The target is a bacterial winged helix-turn-helix transcriptional regulator.

Target sequence: MHNSTSITSRKSLTNISWLTTAFKALSDPTRLRILRLLAANKAEMCVCEFVDVHQVRQYTVSRALGLLEQAGLVLGQKEGRWVYYSLANQDDTVIASLYTLVTSISEADEVFLLDQERFQKRMALREDGRCIVGIQTRDLIER

Starting antibody Fv, with the heavy chain (HC) and light chain (LC) each numbered sequentially: VH: EVQLVESGGGLIQPGGSLRLSCAASGLTVSHNEMHWVRQAPGKGLEWVSVLYIAGETYYADSVKGRFTISRNNSKNTLYLQMNSLRAEDTAIYYCARFATWGLDSWGQGTLVTVSS VL: DIQMTQSPSSVSASVGDRVTITCRASQGIYNYLAWYQQKPGKAPQLLIYAADTLESGVPPRFSGSGSGTDFTLTITSLQPEDFASYYCQQTLDDDSDTFGGGTKVEIK

Every structure and every effect described here comes from a computed prediction of the interface, with nothing measured.

## Mutant 1: HC 33 and LC 91

HC E33→R/LC T91→W is predicted to destabilize the complex severely. In the parent sequence, both residues engage target R57, HC E33 through a salt bridge and LC T91 through a backbone hydrogen bond. The mutant has no reliable modelled pose, so we have to reason from the old contacts. An arginine would put positive charge against positive charge, and a tryptophan could crowd the same spot. Either might be enough, and we keep the parent.

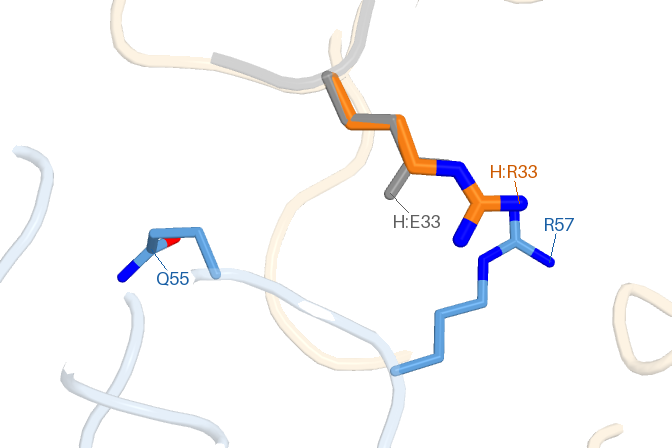
HC E33→R is overlaid on the parent pose near target Q55 and R57, with the old side chain in gray, the new one in orange and target residues in blue. These views use one predicted model apiece and draw its polar contacts as dashes; the text counts only contacts that most of the models share.

## Mutant 2: HC 98 and 101

With HC F98→Q/W101→I, the prediction is a much less stable complex. These are aromatic residues of CDR-H3: F98 lies against target R57, and W101 against target I135. Glutamine and isoleucine cannot offer the same broad, flat surfaces, which may be why the antibody no longer settles into a dependable pose. Neither change is kept.

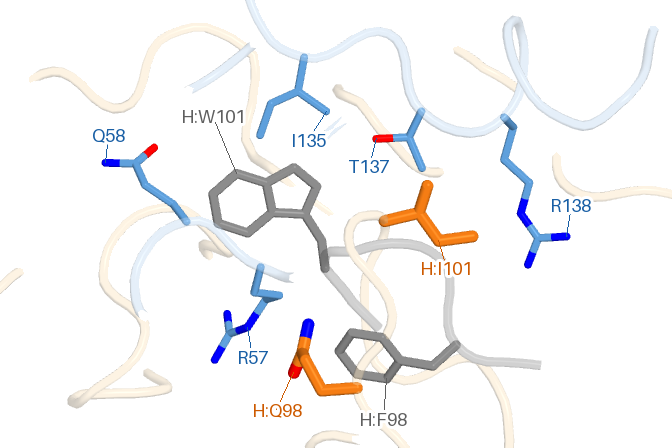
HC F98→Q/W101→I is shown with target R57, Q58, I135, T137 and R138.

## Mutant 3: HC 54 and LC 93

Next comes HC A54→T/LC D93→I, which is predicted to destabilize the complex greatly. HC A54 only grazes target P29, R33, D109 and V111, while LC D93 hydrogen-bonds to target R57 through its backbone. The mutant's placement is too uncertain to give new contacts. Isoleucine has the same backbone atoms, but its branched, uncharged side chain might reshape the loop, and threonine might be too large at HC 54. The parent stands.

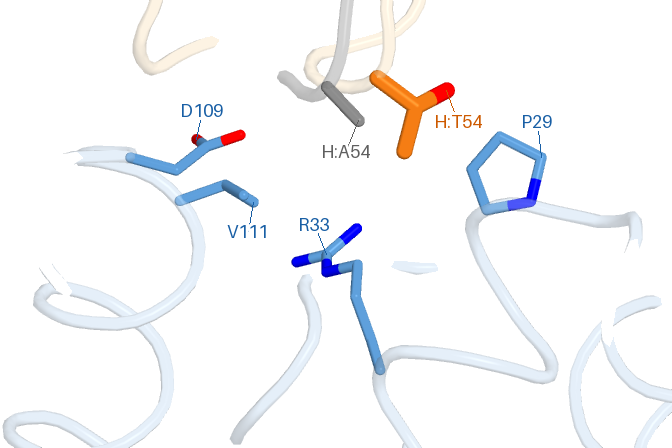
HC A54→T is shown beside target P29, R33, D109 and V111.

## Mutant 4: LC 32 and 49

A large loss of stability is predicted for LC Y32→L/Y49→F. In the parent, LC Y32 rests on target Q58 and Y59 and hydrogen-bonds to the backbone of Y59. Leucine gives up both the ring and the hydroxyl. LC Y49, a framework residue, just brushes target R138 and loses only its hydroxyl. That makes position 32 the likelier cause, though without a trustworthy pose or a single change we cannot be sure. We drop both.

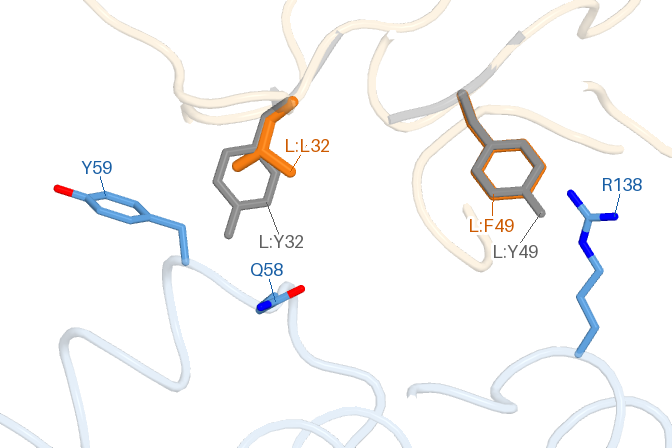
LC Y32→L/Y49→F is overlaid on the parent pose with target Q58, Y59 and R138.

## Mutant 5: HC 33 and 101

Introducing tyrosines, HC E33→Y/W101→Y, is predicted to destabilize the complex sharply, and no convincing pose emerges. Tyrosine at HC 101 keeps a ring available for target I135, although a smaller one. At HC 33 it cannot form the salt bridge to target R57. Both replacements of E33 remove its negative charge, which suggests that the charge matters, but each comes with a second change. The parent is unchanged.

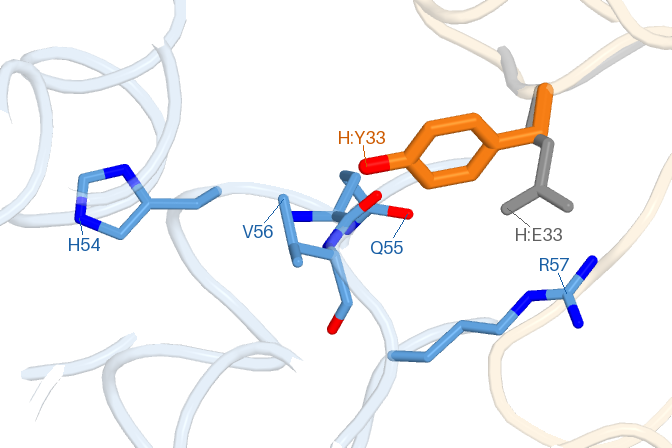
HC E33→Y is overlaid on the parent pose near target H54, Q55, V56 and R57.

## Mutant 6: HC 31 and 100

HC H31→N/T100→V makes the predicted complex far less stable. This time we can compare contacts. Like the histidine, HC N31 touches target L114, and it still hydrogen-bonds to target R118, though no longer through its backbone. HC V100 keeps the threonine's contact with target I135 and T137 and adds V51, but has no hydroxyl to bond with T137. These modest differences do not readily explain so large a loss. We stay with the parent.

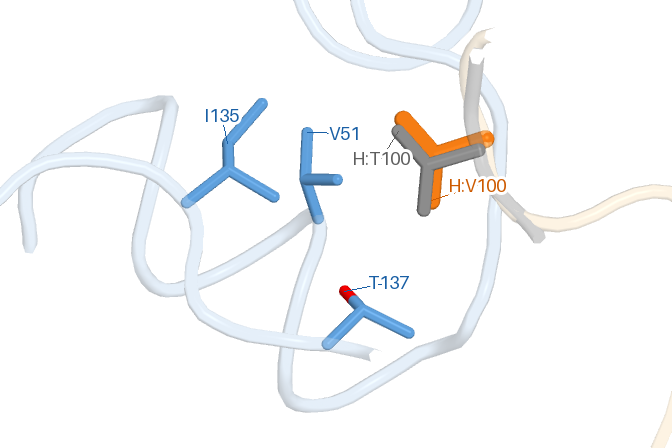
HC T100→V is shown with target V51, I135 and T137.

## Mutant 7: HC 31 and 97

For HC H31→D/R97→K, we get a strong predicted destabilization. Aspartate might seem a good match for target R118, but the parent makes that bond through the HC 31 backbone, while the histidine sits against the hydrophobic target L114. HC R97 touches target I141 and forms a salt bridge with E142. Lysine preserves the charge, with different reach and geometry. The mutant cannot be placed with confidence, so the cause stays open, and both changes are discarded.

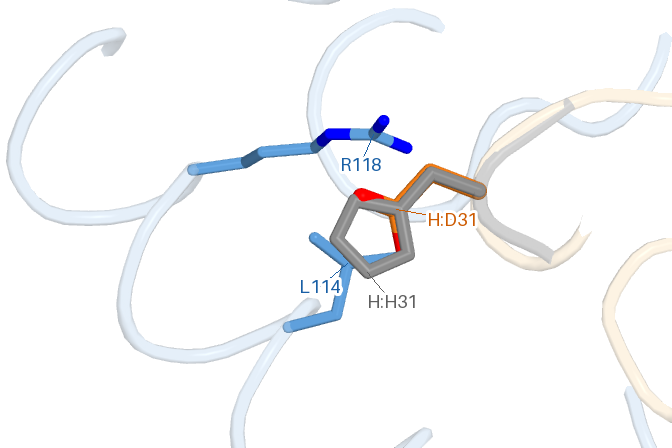
HC H31→D is overlaid on the parent pose beside target L114 and R118.

## Mutant 8: HC 26 and 31

The pair HC G26→R/H31→Y is predicted to destabilize the complex heavily, leaving its pose unresolved. HC G26 has no consistent contact with the target, but glycine can allow loop shapes that arginine resists. Tyrosine puts a longer ring where HC H31 meets target L114 and R118. Asparagine, aspartate and tyrosine have now each appeared at HC 31 in a poor mutant, hinting at a preference for histidine without isolating it. We retain the parent.

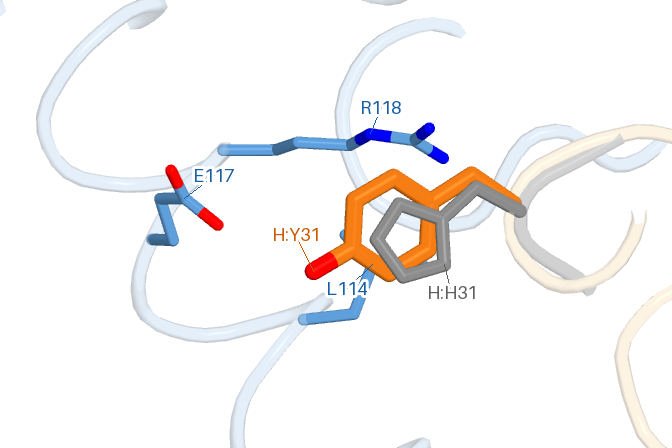
HC H31→Y is overlaid on the parent pose with target L114, E117 and R118.

## Mutant 9: HC 99 and LC 30

HC A99→S/LC Y30→F is predicted to stabilize the complex. One change adds a hydroxyl and the other removes one. HC S99, like the alanine, makes only glancing contact with target R138 and I141. LC F30 lies against target Y59 as the tyrosine did, so the ring appears sufficient there. The contacts do not reveal the source of the gain. Both changes enter the parent sequence.

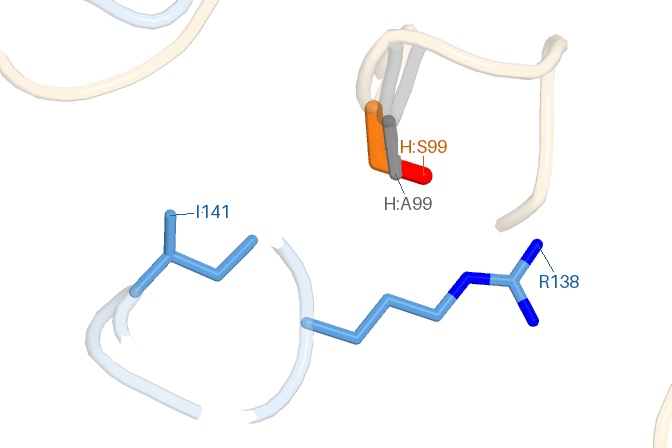
HC A99→S is shown near target R138 and I141.

## Mutant 10: HC 99 and 100

On this new parent, HC S99→H/T100→S is predicted to cause a major loss of stability. HC T100 now contacts target V51 and T137 and hydrogen-bonds to T137. Serine retains the hydroxyl but lacks the methyl group that probably helps fill this hydrophobic patch. Histidine, meanwhile, brings a ring to the edge of target R138 and I141, where it may fit badly. There is no reliable pose to decide between these explanations, and neither change goes forward.

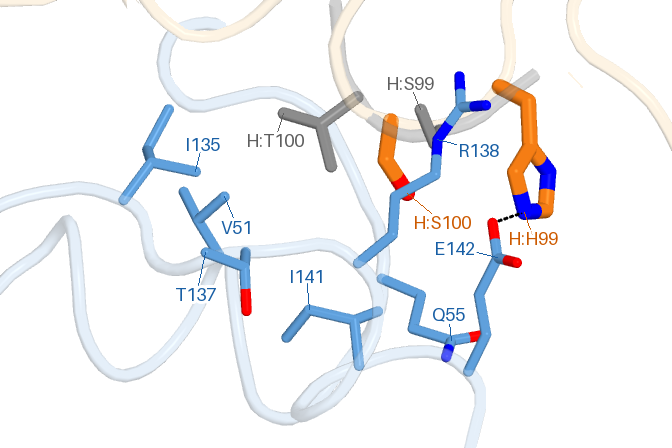
HC S99→H/T100→S is shown with target V51, I135, T137, R138 and I141.

## Mutant 11: HC 56 and LC 95

Replacing acidic residues, HC E56→Q/LC D95→S, yields a complex predicted to be more stable. HC Q56 rests on target P29, as the glutamate did, and a neutral amide may suit that nonpolar ring better. LC 95 has no lasting target contact before or after.

The contact differences lie elsewhere. HC I53 reaches target L114, LC D94 packs against target R57, and LC Y32 regains its bond to the target Y59 backbone, while LC D93 loses its backbone bond to R57. Shedding charges that have no salt-bridge partner on the target may let the loops settle better, but we cannot credit either change alone. This mutant becomes the parent.

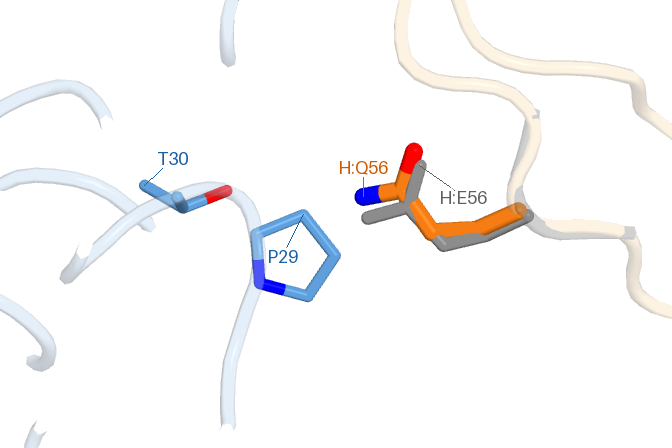
HC E56→Q is shown beside target P29 and T30.

## Mutant 12: HC 99 and 101

HC S99→T/W101→F leaves predicted stability essentially unchanged. In the current parent, HC S99 hydrogen-bonds to target R138, and threonine trades that bond for packing against the same residue. HC F101 covers target I135 as the tryptophan did, while elsewhere HC H31 loses a hydrogen bond to target E110. A smaller aromatic ring thus seems acceptable at HC 101, at least in this combination. With no gain, we keep the parent.

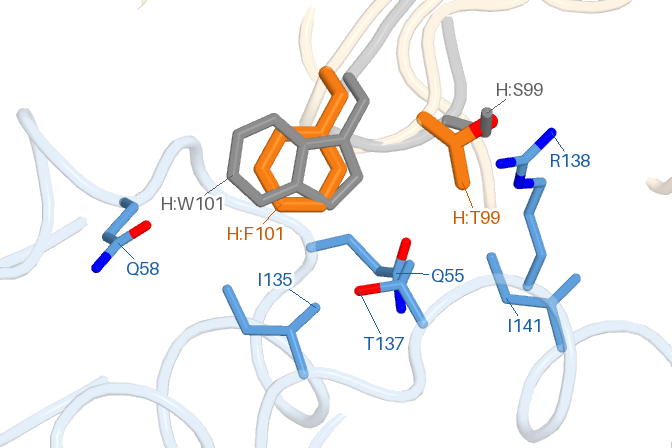
HC S99→T/W101→F is shown with target Q55, Q58, I135, T137, R138 and I141.

## Mutant 13: HC 99 and 100

The prediction for HC S99→I/T100→V is neutral, neither stabilizing nor destabilizing the complex appreciably. The hydrogen bonds from these positions to target R138 and T137 disappear. In exchange, HC I99 packs against target T137, R138 and I141, and HC V100 against target V51, I135 and T137. HC I53 loses touch with target L114.

Added hydrophobic contact plausibly offsets the lost bonds. Since isoleucine fits at HC 99, size alone is unlikely to explain mutant 10. The tolerated valine also shifts suspicion in mutant 6 toward HC H31→N, though the backgrounds differ. The parent stays.

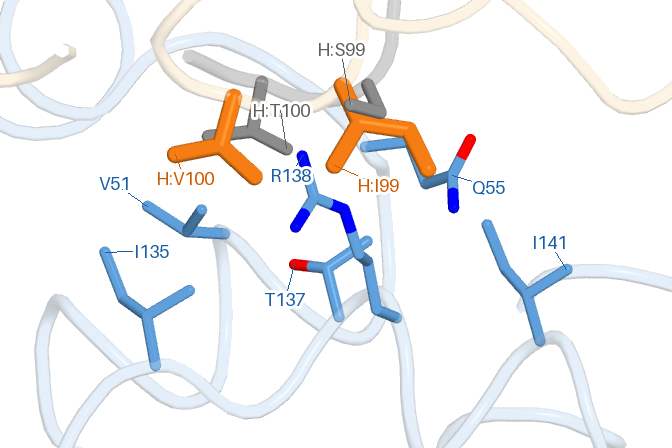
HC S99→I/T100→V is shown with target V51, I135, T137, R138 and I141.

## Mutant 14: HC 32 and 52

HC N32→G/Y52→L is predicted to stabilize the complex. In the parent, HC N32 just skims target E142 and HC Y52 skims target R57, and neither replacement makes a persistent contact. Around them, HC T100 shifts its packing from target T137 to I135, and LC D93 recovers its backbone bond to target R57. HC H31 loses its bond to target E110, and HC I53 its contact with target L114. Smaller side chains may give the loops room to adjust, but the contacts offer no clear explanation. Both changes are kept.

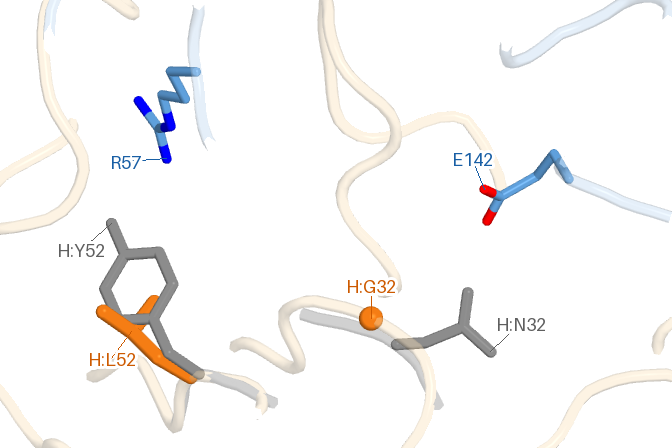
HC N32→G/Y52→L is shown with target R57 and E142.

## What the target asks of a binder

Mutant 14 is the best design overall. It carries HC N32→G/Y52→L/E56→Q/A99→S and LC Y30→F/D95→S, and its complex is confidently modelled and predicted to be far more stable than the starting one.

Final sequence: VH: EVQLVESGGGLIQPGGSLRLSCAASGLTVSHGEMHWVRQAPGKGLEWVSVLLIAGQTYYADSVKGRFTISRNNSKNTLYLQMNSLRAEDTAIYYCARFSTWGLDSWGQGTLVTVSS VL: DIQMTQSPSSVSASVGDRVTITCRASQGIFNYLAWYQQKPGKAPQLLIYAADTLESGVPPRFSGSGSGTDFTLTITSLQPEDFASYYCQQTLDDSSDTFGGGTKVEIK

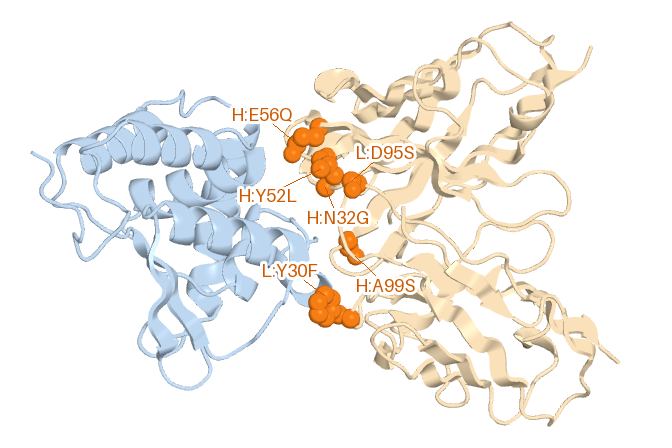
The final complex is shown with the target in pale blue, the antibody in pale orange and the side chains that differ from the start as orange spheres.

The predictions favor a binder built around target R57. That means acidic side chains at HC 33 and LC 97, an aromatic ring at HC 98, and a CDR-L3 that offers backbone hydrogen bonds from LC 91 and 93. Next door, target Q58 and Y59 are well served by tyrosine at LC 32, with phenylalanine at LC 30 and leucine at LC 92 adding packing on Y59.

Target R138 pairs with the acids HC D104 and LC E55. The patch around target I135 and T137 suits tryptophan or phenylalanine at HC 101 and a small branched residue at HC 100, while HC 99 accommodates serine, threonine or isoleucine in the combinations tried. Histidine remains the best-supported choice at HC 31, facing target L114 and R118.

Because every change came in a pair, these preferences are inferences. The predictions argue against positive charge or added bulk near target R57, and against removing the rings that cover target R57, Y59 and I135. They favor preserving that core and working at its edges, with conservative swaps, smaller side chains and fewer unpaired acids.